# A nanobody against a DUF2203 protein

We start with a nanobody that sets all three CDR loops against a DUF2203 family protein from Chloroflexota.

Here is the target: MASEAKTMAVPRADVLRRLDRLIAEMSAVREELSRLEVARPPSAQVVEWAQKVNAAINDQTLSPEERMEVINSVPAPLRHAVAAECYRTNENVTFGWAATIAGVLSFEVPDLLRAHGVEPEFA

And the starting binder: EVQLQASGGGFVQPGGSLRLSCAASGSTFDINIIGWFRQAPGKEREFVSAIRIYGDGTSYYADSVKGRFTISRDNSKNTVYLQMNSLRAEDTATYYCAPEDAPYYRNRYDYWGQGTQVTVSS

Predicted structure:
């Protein structure tokens, strides 16, 4: 066959490389879908508590004790979700603030945020 | 702007004790948890201990120092302490105090300073 004519057969290696790319793409899409399936919008109760906590964090006239009283008033089952929502909606909430709201350390915060559909921002 | 300064390092024999200090100055508004970290030459910086500076004052320790180190704070002096007992050669490192979340904000928040050297050698 002339070099200018289209080849009659695609080399097996090219087909295998194409298959590997498709498998990788399908795996990436499946992983992305799994993240979407665990992500849920916050409940109205979580949103309301996040608003109260954010107001306390942003209010420079509060003492540290007054601020912690608001944070510690969050019902224990909601503290992780409220921490994630505060982080999402308030630029003043760092990993340290999120850890404080949730009652955890900062190394737990990235996984906590992802479990609530919030992407952590690293330096 | 907040400044955290670690001090109190020195040379000590194995089994000895040292107390490190972390003095805070400037605005501490966004600092709720202060951590101690350490770095030996050629190794990654690692977590040692942390304390909540507001609320109940809960303390945290890495497994490698639990039972030997005690973190505390003095509210009146804006200072956090790390009491290090039963020191071992592997505790030799530069010790830093910083906001506990500092490892996640290296490019945005640089609180690491110079640290204080602890050397445990016979």
């Amino acid at each position: 066959m002339a070099s200018e004519a289209k080849t009659m057969a695609v080399p097996r290696a090219d087909v295998l490389r194409r298959l590997d790319r498709l498998i990788a793409e399908m795996s990436a899409v499946r992983e992305e879908l799994s993240r979407l399936e665990v992500a849920r919008p916050p409940s109205a109760q979580v949103v309301e508590w996040a608003q109260k906590v954010n107001a306390a964090i942003n209010d420079q006239t509060l003492s540290p004790e007054e601020r912690m009283e608001v944070i510690n008033s969050v019902p224990a089952p909601l503290r992780h979700a409220v921490a994630a929502e505060c982080y999402r909606t308030n630029e003043n909430v760092t990993f340290g603030w999120a850890a404080t709201i949730a009652g955890v350390l900062s190394f737990e915060v990235p996984d906590l945020l992802r479990a609530h559909g919030v992407e952590p921002e690293f330096a | 702007e907040v400044q955290l300064q670690a001090s109190g390092g020195g040379f000590v024999q194995p089994g000895g004790s040292l107390r490190l200090s972390c003095a805070a100055s400037g605005s501490t508004f966004d600092i709720n948890i202060i951590g101690w970290f350490r770095q030996a030459p050629g190794k990654e910086r690692e977590f040692v201990s942390a304390i909540r500076i507001y609320g109940d004052g809960t303390s945290y320790y890495a497994d490698s120092v639990k039972g030997r180190f005690t973190i505390s704070r003095d509210n009146s002096k804006n200072t956090v302490y790390l009491q290090m007992n039963s020191l071992r050669a592997e505790d030799t490192a530069t010790y830093y105090c910083a906001p506990e979340d500092a490892p996640y904000y290296r490019n945005r928040y640089d609180y690491w300073g110079q640290g204080t050297q602890v050397t445990v050698s016979s």

Numbering is sequential along each chain, without an antibody scheme. CDR1 lies against the target's helical R67, W97 and T100, CDR2 reaches its P64 and G103, and CDR3 covers the patch around its F95 and S106. Every structure and outcome here is computed, not measured.

## Round 1

We try R52→S and D101→T. Binder R52 hydrogen-bonds to the target's V104 backbone, and D101 to its T94 and G96 backbone. As for this pair, the prediction is far looser binding. No reliable pose emerges, perhaps because those bonds are lost, so we keep the starting design.

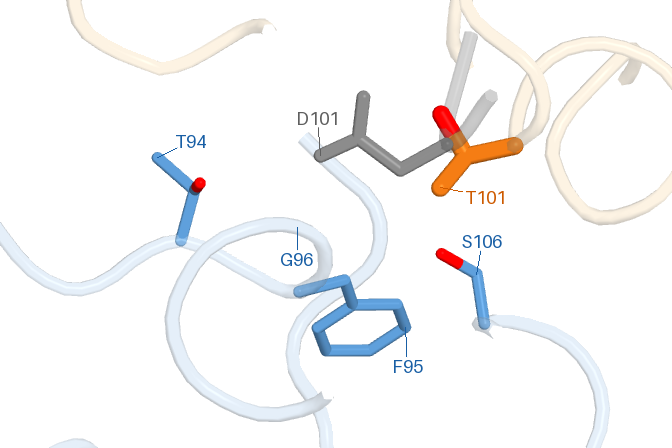
D101→T near target T94, F95 and G96, with the old side chain gray, the new orange and target residues blue. Dashes in these pictures mark polar contacts in a single prediction; some don't hold up in repeat predictions, and the text doesn't count them.

## Round 2

Next come Y54→S and Y109→V. Binder Y54 rests on target P64, while Y109 has no lasting contact. With these, predicted binding is weaker. The pose is uncertain; plausibly serine cannot replace an aromatic ring lying against proline.

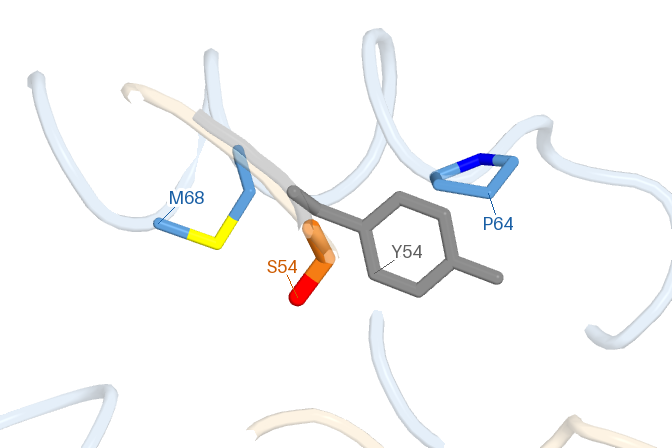
Y54→S beside target P64 and M68.

## Round 3

Now take N32→S, D101→W, Y105→W and N107→W. Binder N32 touches target W97 and T100, D101 and Y105 meet target T94 and F95, and N107 grazes target A123. Of the two designs, the running best is the better predicted binder by far. The variant cannot be placed reliably; three tryptophans may crowd CDR3.

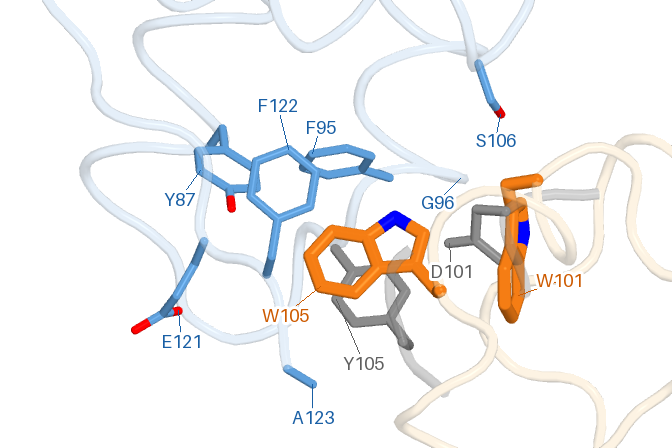
Y105→W and D101→W near target F95, G96 and F122.

## Round 4

We combine R52→F, E100→D, D101→G and Y104→W. The old residues hydrogen-bond to target V104, S106, G96 and A123, respectively. For this set, we get looser predicted binding. Without a trustworthy pose, we cannot single out a cause.

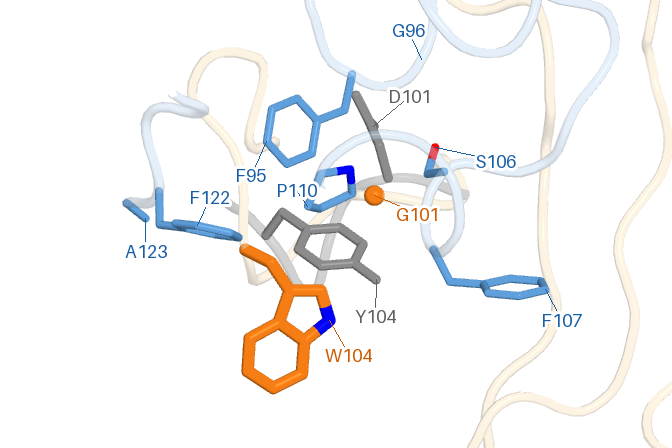
Y104→W and D101→G, laid onto the earlier pose, near target F95, G96 and F107.

## Round 5

Consider F29→N, N32→Y, R52→Q and D56→R. Binder F29 touches target R67, N32 target W97 and T100, and R52 target G103; D56 has no steady partner. With these, the binder is predicted to hold more tightly, and all four carry forward.

Binder Y32 now spans target P64, M68, W97 and T100 and hydrogen-bonds to target R67. Binder N29 meets target P64, and the G55 backbone bonds to target E65, although CDR3 loses two hydrogen bonds. Tyrosine's ring plausibly suits this largely nonpolar patch, but its contribution is not isolated.

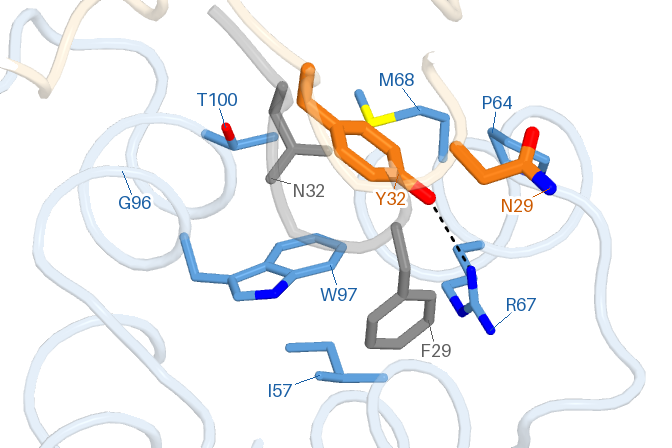
N32→Y and F29→N near target P64, R67, M68 and W97.

## Round 6

Next are Y32→W, I33→N, Y54→G and G55→S. Binder Y32 covers that patch, I33 brushes target T100 and V104, and Y54 and G55 engage target E65. Between the two, the prediction strongly favors the running best. The variant has no dependable pose, possibly because two neighboring loops are disturbed together.

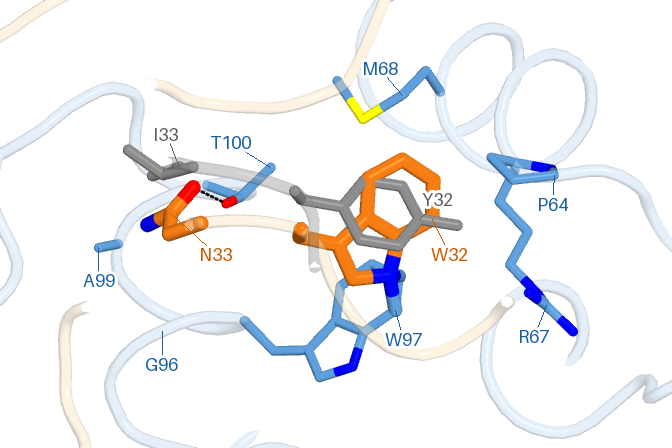
Y32→W and I33→N near target M68, W97 and T100.

## Round 7

In CDR3 we try E100→T and Y105→V. Binder E100 lies against target L105 and hydrogen-bonds to target S106; Y105 bonds to the target's F95 backbone. For this pair, modelled binding is much looser. Threonine still bonds to target S106 but loses the packing, and valine makes no steady contact. Both may be too short.

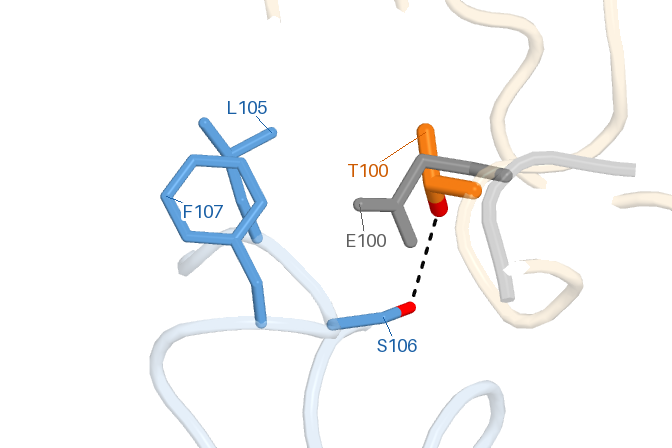
E100→T beside target L105, S106 and F107.

## Round 8

Now E100→R replaces the partner of target S106, and R106→P a residue skimming target A123. With these, the binder is expected to bind far less tightly. No clear pose results. Arginine cannot accept hydrogen bonds as glutamate does, and proline may distort the loop.

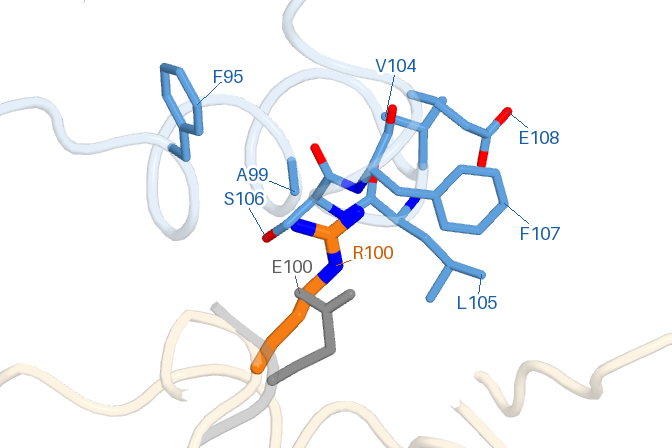
E100→R, laid onto the earlier pose, near target L105, S106 and F107.

## Round 9

Take N29→P and E100→Q, where asparagine touches target P64 and glutamate holds target S106. Of the two designs, the better predicted binder is the running best. Glutamine keeps glutamate's contacts, proline loses asparagine's, and a few appear elsewhere. The lost charge or a stiffer CDR1 may matter; the contacts don't settle it.

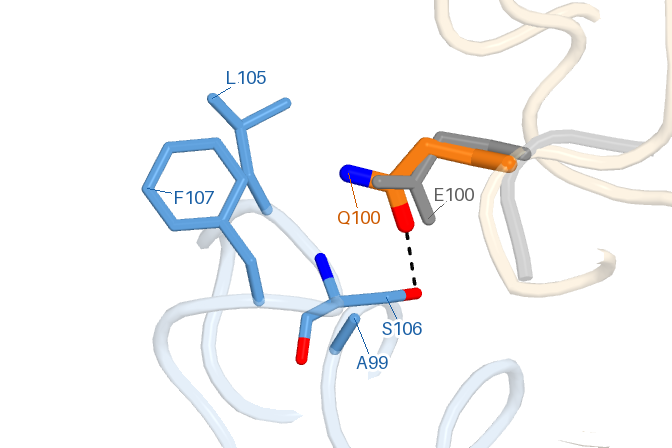
E100→Q beside target L105 and S106.

## Round 10

We try I33→V and R106→G. Binder I33 only brushes target T100 and V104, and R106 target A123. As for this pair, predicted binding is tighter, and both carry forward. Valine grazes target T100, and glycine has no steady partner. The contacts don't explain the gain.

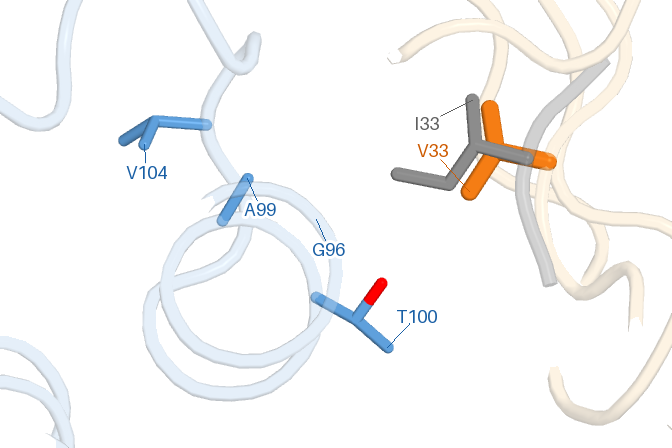
I33→V near target T100 and V104.

## Round 11

Next come R56→D and Y104→W. In the running best, binder R56 bonds to the target's N72 backbone, close to its positively charged R79. Binder Y104 rests on target F95, S106 and F107. With these substitutions, the binder is predicted to bind more tightly, and we keep both.

Tryptophan also reaches target P110 and F122 and hydrogen-bonds to target S106, while the restored aspartate just skims target N72. Wider nonpolar coverage and relief of charge repulsion could both contribute.

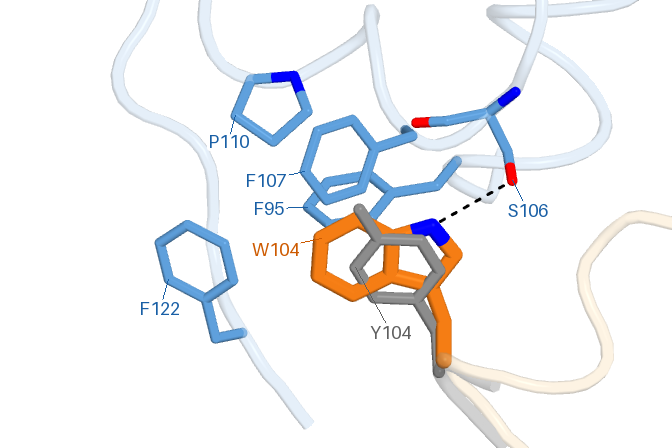
Y104→W among target F95, S106, F107, P110 and F122.

## Round 12

Consider Y32→A and D101→L. Binder Y32 covers target P64, M68 and W97, and D101 sits against target G96. Between the two, the running best is predicted to bind far better. The variant's placement is unreliable; alanine probably leaves the tyrosine's patch bare.

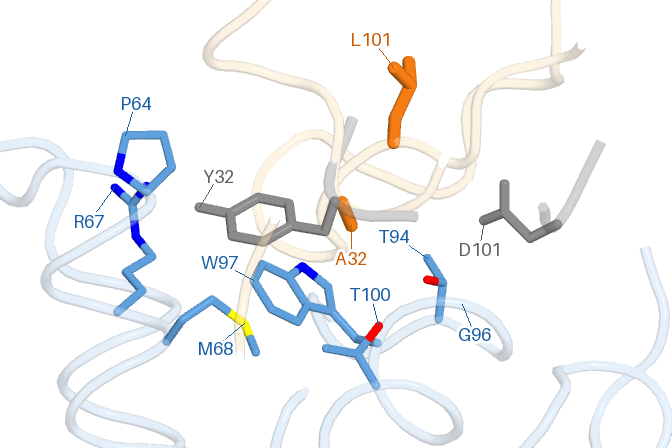
Y32→A and D101→L, laid onto the earlier pose, near target M68, G96 and W97.

## Round 13

Now Y32→D and E100→Q change the hydrogen-bond partners of target R67 and S106. For this pair, computed binding is far looser. No convincing pose emerges. Glutamine keeps its contacts in round 9, so suspicion falls on a short, charged aspartate facing nonpolar surface.

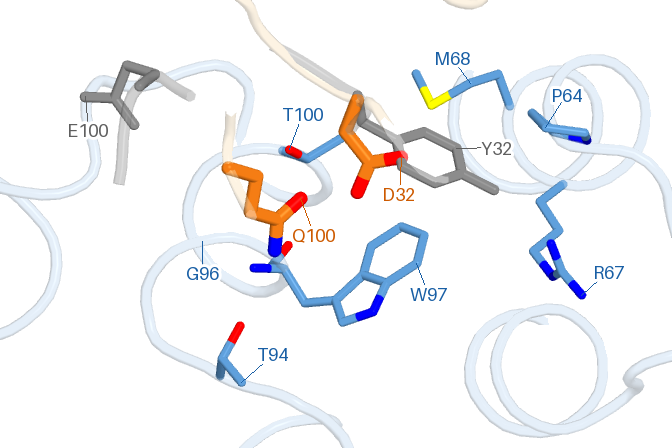
E100→Q and Y32→D, laid onto the earlier pose, with target R67, M68 and W97.

## Round 14

In CDR1, N29→Y and Y32→W replace two residues touching target P64. With these, predicted binding is much weaker. The new tyrosine meets target Q60 and R67. Tryptophan still covers the patch but lacks the hydrogen bond to target R67, suggesting that bulk alone is not enough.

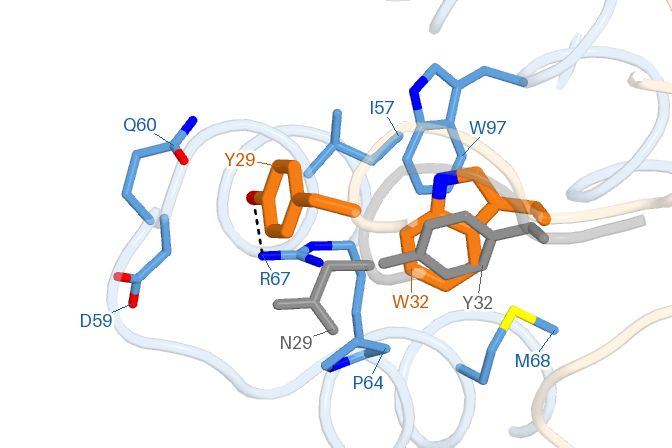
Y32→W and N29→Y near target Q60, P64 and R67.

## Round 15

We combine V33→L, I53→E, Y54→F and G55→D. Binder V33 and I53 graze the target, Y54 covers its P64, E65 and M68, and the G55 backbone bonds to its E65. Of the two designs, the running best is by far the better predicted binder.

Phenylalanine retains only target P64, and aspartate trades target E65 for M68 and N72. Two new acids near the target's glutamate may push CDR2 aside.

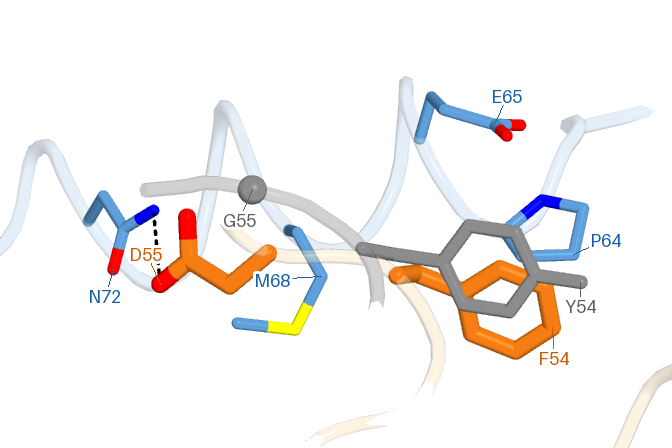
Y54→F and G55→D near target P64, E65, M68 and N72.

## Round 16

Take N29→S, Y32→T, Y54→M and Y105→S. The first three positions touch target P64, and the fourth target T94 and F95. For this set, we get far looser predicted binding. The pose is unresolved; removing three rings probably costs too much packing.

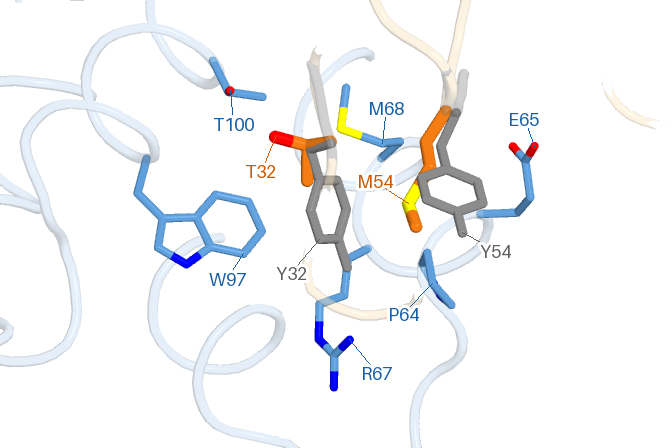
Y32→T and Y54→M, laid onto the earlier pose, near target P64, M68 and W97.

## Round 17

Next are Y32→F and Y54→Q. Both tyrosines touch target P64 and M68, and Y32 bonds to target R67. With these, the binder is expected to hold much less tightly. Phenylalanine keeps only target M68 and W97, glutamine only target P64, and binder G55 loses its bond. The missing hydroxyl at 32 and ring at 54 may both count.

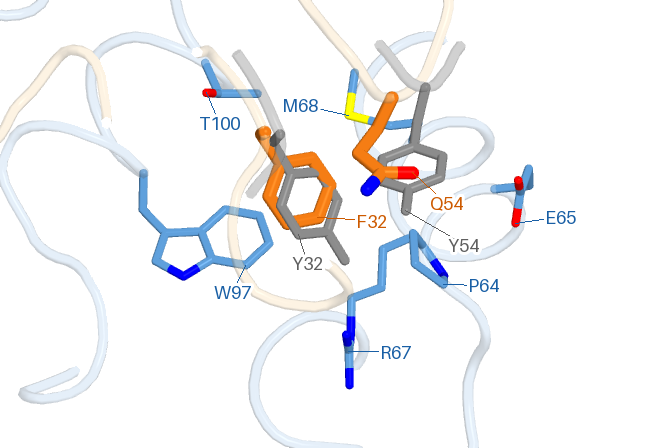
Y32→F and Y54→Q near target P64, E65, R67 and M68.

## Round 18

We try D101→E and Y105→N. Binder D101 touches target G96, while Y105 rests on target T94 and bonds to the target's F95 backbone. Between the two, the prediction heavily favors the running best. Glutamate adds a bond to the target's G96 backbone, but asparagine makes no lasting contact, which likely outweighs that gain.

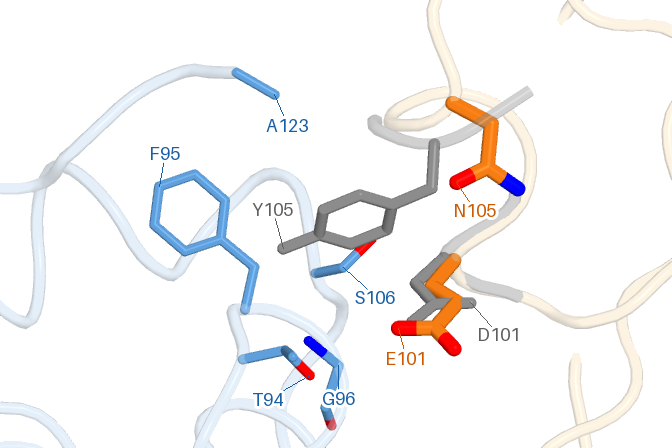
D101→E and Y105→N near target T94, F95 and G96.

## What this target wants

The overall best comes from round 11 and is predicted to bind far better than the start. It carries F29→N, N32→Y, I33→V, R52→Q, Y104→W and R106→G.

Here is its sequence: EVQLQASGGGFVQPGGSLRLSCAASGSTNDIYVIGWFRQAPGKEREFVSAIQIYGDGTSYYADSVKGRFTISRDNSKNTVYLQMNSLRAEDTATYYCAPEDAPWYGNRYDYWGQGTQVTVSS

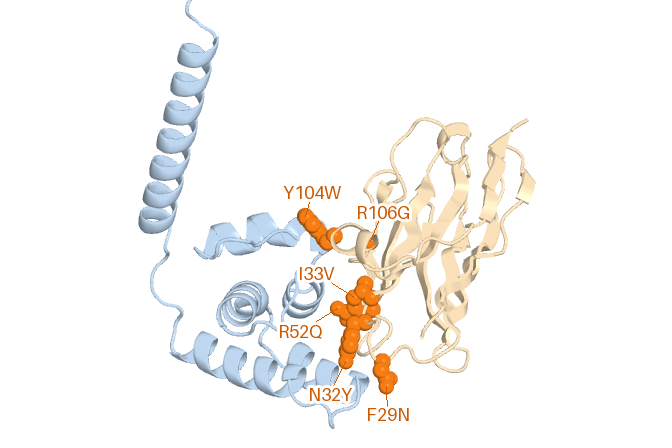
The final complex, with the target pale blue, the binder pale orange and side chains that differ from the start as orange spheres.

Because substitutions come in groups, our lessons are inferences. On the helical patch, the predictions favor binder Y32, its ring against target P64, M68 and W97 and its hydroxyl available to target R67. Alongside it, they favor binder Y54 on target P64, and G55 with its backbone bonded to target E65.

In CDR3, they favor a large aromatic, W104, across target F95, F107, P110 and F122; a long hydrogen-bond acceptor, E100, at target S106; and Y105 reaching the target's F95 backbone. Binder D101 stays against target G96, and framework aromatics F47 and Y60 cover target L105.

The predictions disfavor variants that replace the tyrosines at binder positions 32, 54 and 105, shorten E100 or change its charge, or add acids beside target E65.